A helical minibinder against a Frankia pyridoxamine 5'-phosphate oxidase domain protein

The surface that concerned us was a stretch of beta sheet, with hydrophobic side chains in the middle, charged ones around the rim and helices to one side. It belonged to a Frankia protein with a putative pyridoxamine 5'-phosphate oxidase domain, and a three-helix binder of 65 residues lay across it. All structures and effects on binding were computed, and none was measured.

The target sequence was: MQRREQTMSAERRRRIAMDAEQLSAFLDGSAEMVVAYVNADGWPVGALAGAERHGEEITVAFVDPSGAAAEVGVGDAVCCVAEEGASYDEIRGAIVRGEVTTVATAAGRHRWTVRERNISSFDFAALADPGPGGAG

The starting binder was: SEVEELLEKVKKYRPLLLEFDPELLGLFERFLENLVENGVSEQQFKVFKYIKRMIDLFINYIEKN

Backbone model:
Amino acid sequence: MQRREQTMSAERRRRIAMDAEQLSAFLDGSAEMVVAYVNADGWPVGALAGAERHGEEITVAFVDPSGAAAEVGVGDAVCCVAEEGASYDEIRGAIVRGEVTTVATAAGRHRWTVRERNISSFDFAALADPGPGGAG
Amino acid sequence: SEVEELLEKVKKYRPLLLEFDPELLGLFERFLENLVENGVSEQQFKVFKYIKRMIDLFINYIEKN
Repeated sequence: MQRREQTMSAERRRRIAMDAEQLSAFLDGSAEMVVAYVNADGWPVGALAGAERHGEEITVAFVDPSGAAAEVGVGDAVCCVAEEGASYDEIRGAIVRGEVTTVATAAGRHRWTVRERNISSFDFAALADPGPGGAG
Repeated sequence: SEVEELLEKVKKYRPLLLEFDPELLGLFERFLENLVENGVSEQQFKVFKYIKRMIDLFINYIEKN
């Protein structure tokens, strides 16, 4: 069982993933995220949102001039993406899949609470990967 | 355009990117397709640049491993 993970992909994901404490601190400190949602025509779209995490929920606040966000309701699946890095070789991030639990909308301004369902994360700085900026 | 370049790169590396997160890859790919087909607002370009850094690093990681 313990050694049944034989694929190199699983080992690569484990090597780049944040541990639980790192991930919690990262998400708790993320004041901005991209929220991705699906419009009425079935296209994924995104918005830069102010973000605040409380327990296993994230509140996002953003503007959507297209009006697509007005079609998102309680129970709908959305994705929140956080990343940070001082340079290309120090980027880390998390992808939070969740569902909307509350919606407040006024004049094109949206405030959603998203219950976290699944989180993927990465920390390329932990691998000492120089990234795109390393050449000289 | 940068959007078209990133979409083509995502398509080229799709089989390897699927090993990390197939649903997220599909979401990003469709997002980029929307920008190509329906145009890119200033707000959507900021979202694109935010996501591009992450995708480029995933691809670079895959190429090195």

The first step changed Asn38 to Ile in the binder's second helix, and the prediction was that binding would be compromised. The asparagine had only grazed the target's Trp43. With isoleucine the binder could not be placed reliably, so the contacts offered no explanation.

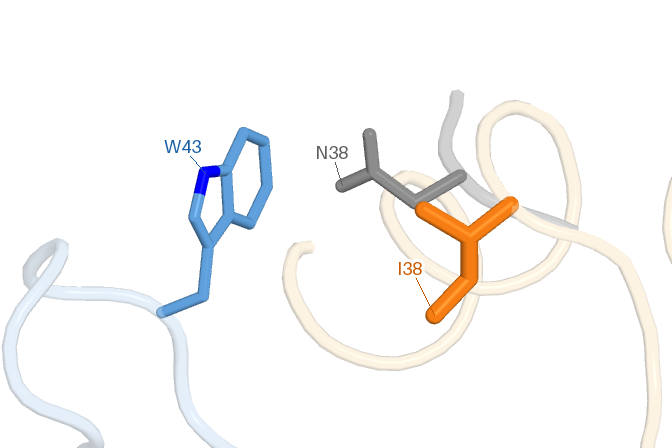
Asn38 to Ile beside Trp43, with the old side chain gray, the new one orange and the target blue. Here and below, any dashes link polar atoms that lie close in one sampled model; the text counts only contacts that most of the models share.

Pro22 to Glu, at the start of that helix, was modelled as binding-neutral. Neither residue held a steady contact with the target, which probably explained the indifference. The starting sequence remained the working design, our baseline for comparison.

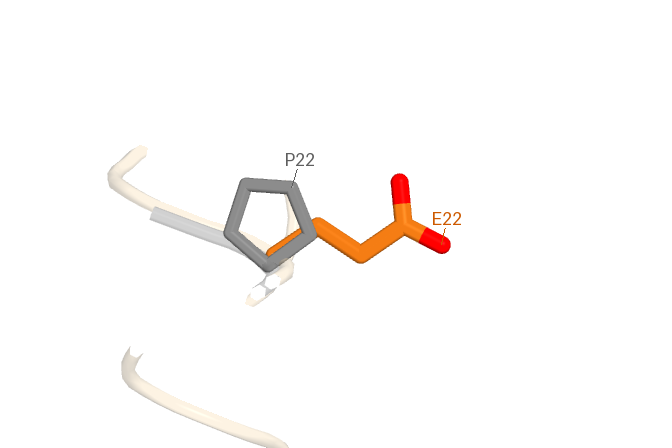
Pro22 to Glu, with no target residue near enough to draw.

Against that baseline, Tyr50 to Arg in the third helix raised predicted affinity. The tyrosine had rested against the target's Val34, Leu48, Val81 and Glu83, hydrogen bonding to the Glu83 backbone. Arginine instead formed salt bridges with Glu32 and Glu83, suggesting that this acidic rim rewarded a positive charge more than a ring. The replacement was kept.

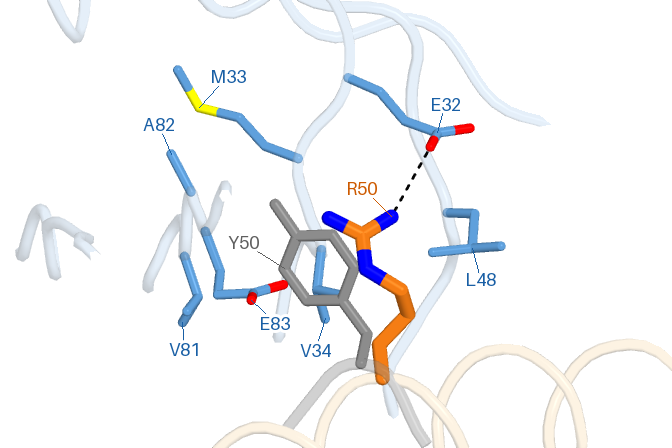
Tyr50 to Arg among target residues including Glu32, Val34 and Glu83.

With Phe31 to Ile in the second helix, modelled binding appeared diminished. The ring had lain against the target's Val45, while isoleucine touched both Pro44 and Val45. Contact was not lost, but perhaps a branched side chain fitted this strand less well than a flat ring.

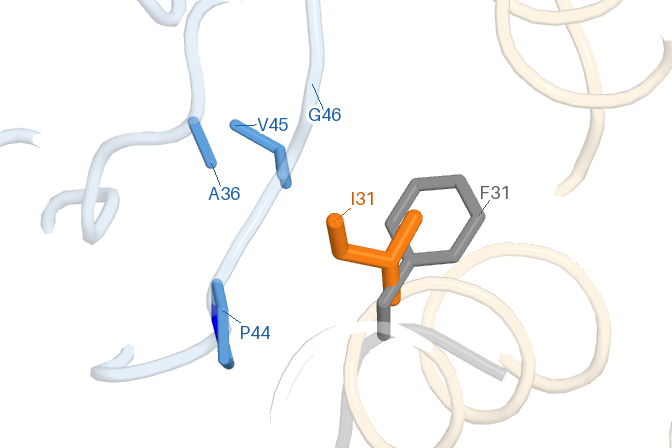
Phe31 to Ile near the target's Ala36, Pro44, Val45 and Gly46.

When the binder took on Asp56 to Met in the third helix, the computed result was essentially no change in binding. Neither side chain engaged the target steadily, so the added hydrophobic surface presumably had nothing to cover. Aspartate stayed.

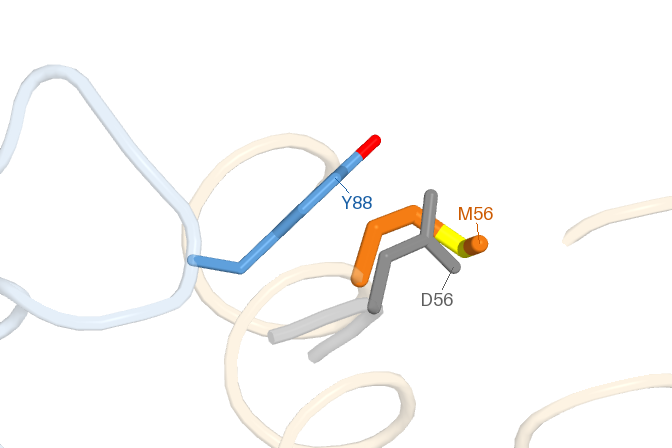
Asp56 to Met near the target's Tyr88.

The next step changed Leu24 to Gly in the second helix, and the prediction was that binding would be greatly improved. Leucine had pressed against the target's Ile95, whereas glycine only brushed Ile95 and Arg97. Its neighbours, however, gained contacts: the binder's Asp21 settled against Ile95 and Ser120, and its Glu23 against Arg97. Glycine usually costs a helix some stability, but here removing bulk may have let this corner sit closer. Gly24 joined Arg50 in the working design.

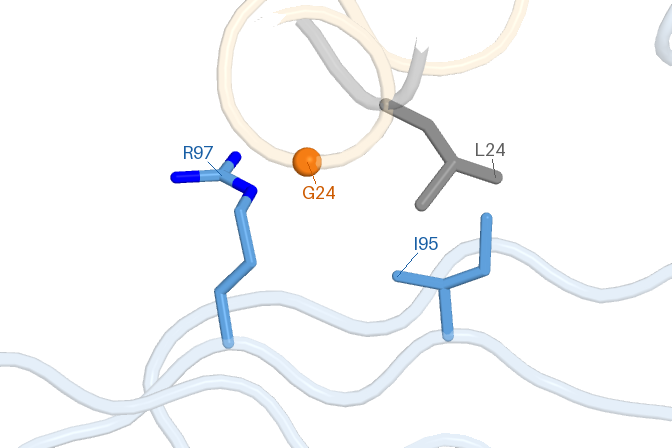
Leu24 to Gly beside the target's Ile95 and Arg97.

For this binder, Arg53 to Trp in the third helix was predicted to hinder binding. Arginine had touched the target's Ile91 and formed a salt bridge with Glu83. Tryptophan kept only the Ile91 contact, so the lost charge pair was the likely cost.

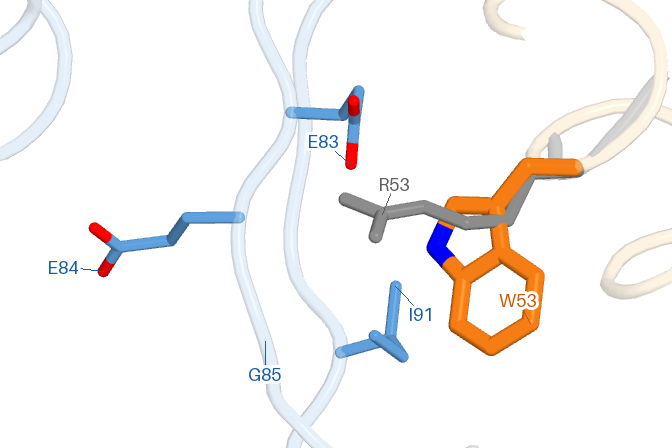
Arg53 to Trp near the target's Glu83, Glu84, Gly85 and Ile91.

Relative to the working design, Leu16 to Lys in the first helix kept computed affinity near baseline. Leucine had scarcely reached the target's Arg12, and lysine found no lasting partner. Little seemed at stake, and leucine stayed.

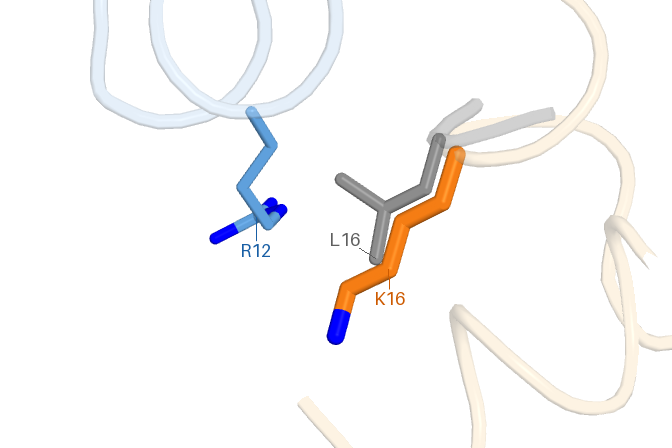
Leu16 to Lys near the target's Arg12.

In the presence of Glu19 to His, also in the first helix, predicted binding appeared unaffected. A hydrogen bond from the glutamate's backbone to the target's Arg13 gave way to glancing contacts with Ser9 and Arg13. That bond apparently mattered little, and the replacement was not kept.

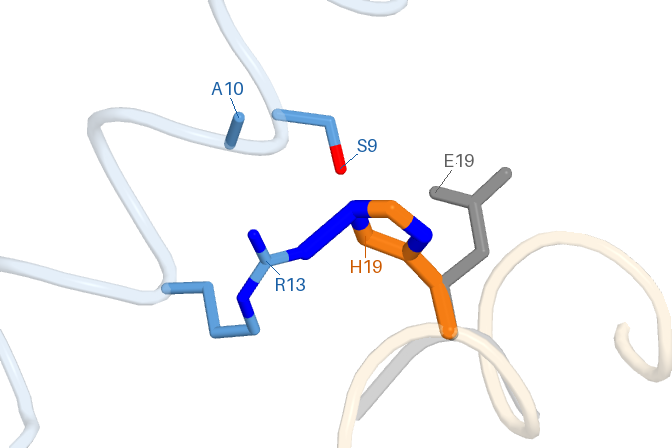
Glu19 to His near the target's Ser9, Ala10 and Arg13.

When the third helix took on Phe58 to Tyr, the result was a large loss of predicted binding. Phenylalanine had nestled among the target's Ile16, Phe122 and Phe124. Tyrosine kept both aromatic partners but lost Ile16, and the binder's Asp21, Leu25 and Phe28 also lost contacts. A hydroxyl is costly to bury without a partner, and it may have shifted the binder's seating.

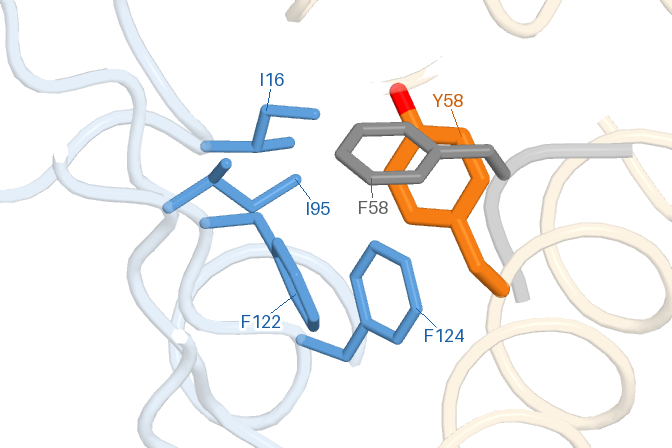
Phe58 to Tyr among the target's Ile16, Ile95, Phe122 and Phe124.

One turn away, Met54 to Val was expected to leave binding about where it was. Methionine had touched the target's Val81, Ile95 and Phe122, while valine touched Glu83 and Phe122. Other binder residues lost some contacts and gained others, with Phe28 reaching the target's Ile95, so the changes may have cancelled. Methionine was retained.

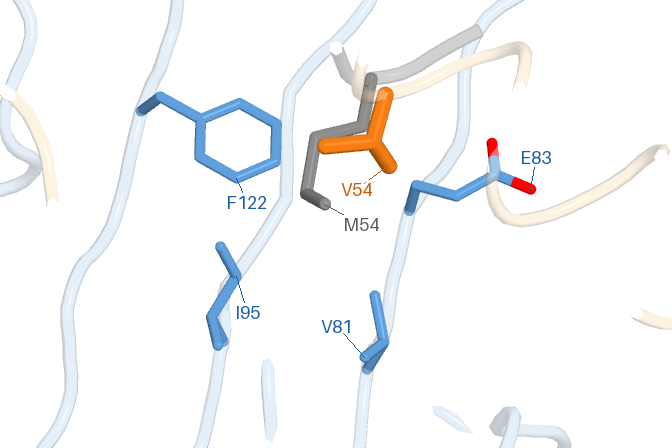
Met54 to Val among the target's Val81, Glu83, Ile95 and Phe122.

Back in the second helix, Phe31 to Ser hindered modelled binding severely. In the working design the ring covered the target's Pro44 and Val45. The serine variant had no dependable placement, so we could only infer that a small polar group was a poor substitute for that cover.

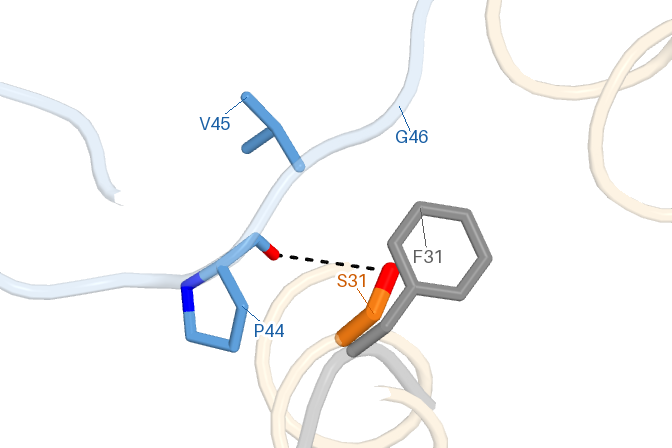
Phe31 to Ser near the target's Pro44, Val45 and Gly46.

Against the same baseline, Phe31 to Gly lowered predicted affinity sharply. Only a faint contact with the target's Pro44 remained there, and the binder's Asp21 and Leu25 let go of Ser120 and Ile95, respectively. Isoleucine, serine and glycine together suggested that this position needed hydrophobic bulk, preferably a ring.

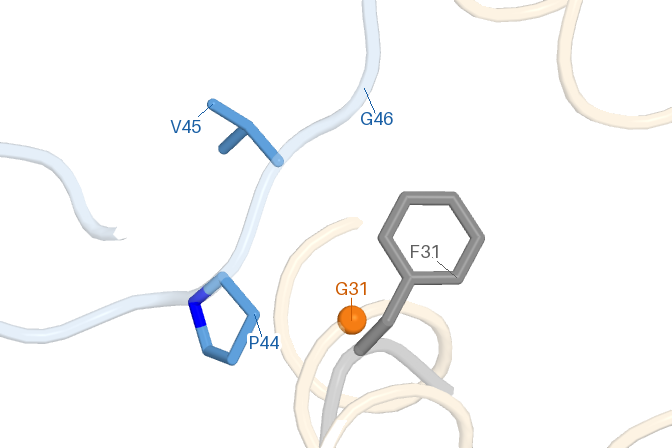
Phe31 to Gly near the target's Pro44, Val45 and Gly46.

With Leu57 to Ala in the third helix, computed binding appeared enhanced. Alanine reached the same target residues as leucine: Tyr88, Ile91 and Phe124. Elsewhere, the binder's Val47 gained contact with Val34, and its Asp21 lost contact with Ile95. A methyl group may have filled the space with less crowding. Ala57 entered the working design.

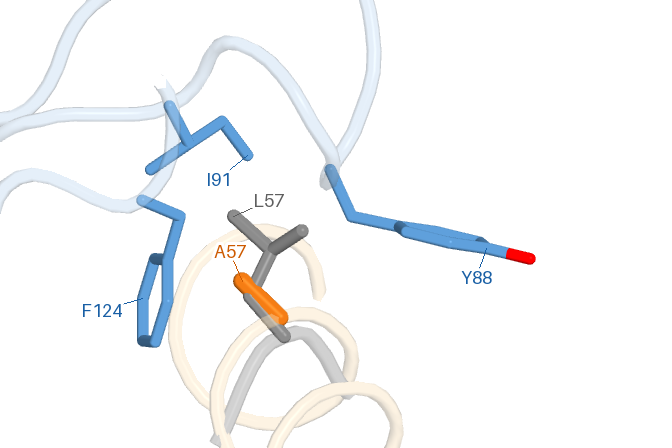
Leu57 to Ala among the target's Tyr88, Ile91 and Phe124.

When the binder took on Asn65 to Gln at its C terminus, the predicted result was no appreciable change in binding. Both amides merely skimmed the target's Arg15. The binder's Tyr61 lost its hydrogen bond to the target's Arg12 backbone, apparently at little cost. Asparagine stayed.

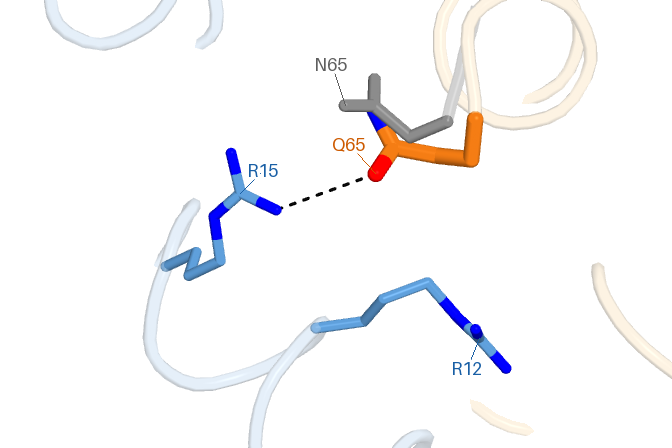
Asn65 to Gln near the target's Arg12 and Arg15.

Another step changed Phe28 to Thr in the second helix, and the prediction was that binding would be badly compromised. The ring had spanned the target's Ala36, Cys79 and Val81, while threonine made no steady contact. The binder's Glu19 and Asp21 also lost hydrogen bonds to the target's Ser9 and Ser120. Threonine was probably too short and polar for this hydrophobic patch.

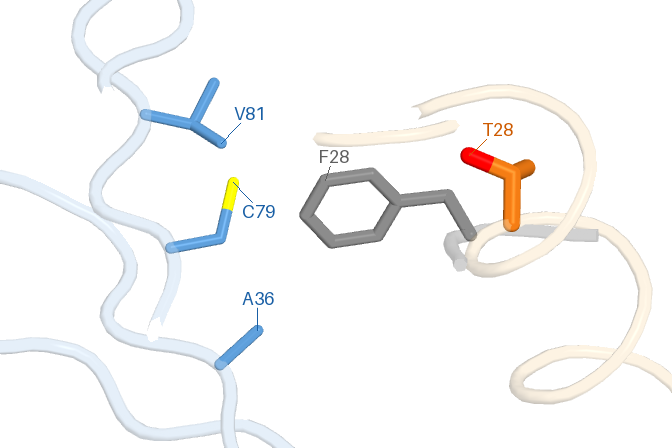
Phe28 to Thr near the target's Ala36, Cys79 and Val81.

The best design of the series carried Tyr50 to Arg, Leu24 to Gly and Leu57 to Ala. It ranked far above the start in predicted binding, with a confidently modelled interface.

Its sequence was: SEVEELLEKVKKYRPLLLEFDPEGLGLFERFLENLVENGVSEQQFKVFKRIKRMIDAFINYIEKN

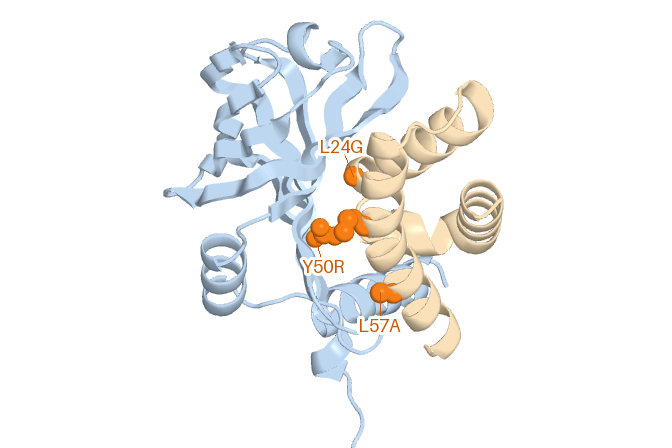
The final complex, with the target pale blue, the binder pale orange and the replacements at positions 24, 50 and 57 as orange spheres.

So what did this target want from a binder? The predictions favored phenylalanine at three binder positions: 28 over the target's Ala36, Cys79 and Val81, 31 over Pro44 and Val45, and 58 among Ile16, Phe122 and Phe124. At the acidic rim formed by the target's Glu32 and Glu83, they favored arginine at binder positions 50 and 53. They also preferred small residues to leucine at two sites, glycine at 24 and alanine at 57.

Binder position 54 accepted either methionine or valine, and the replacements tried at 16, 19, 22, 56 and 65 made little difference. The predictions argued against removing the rings at 28 and 31, adding a hydroxyl at 58, placing isoleucine at 38, or setting aromatic side chains at 50 and 53, where arginine could pair with the target's glutamates.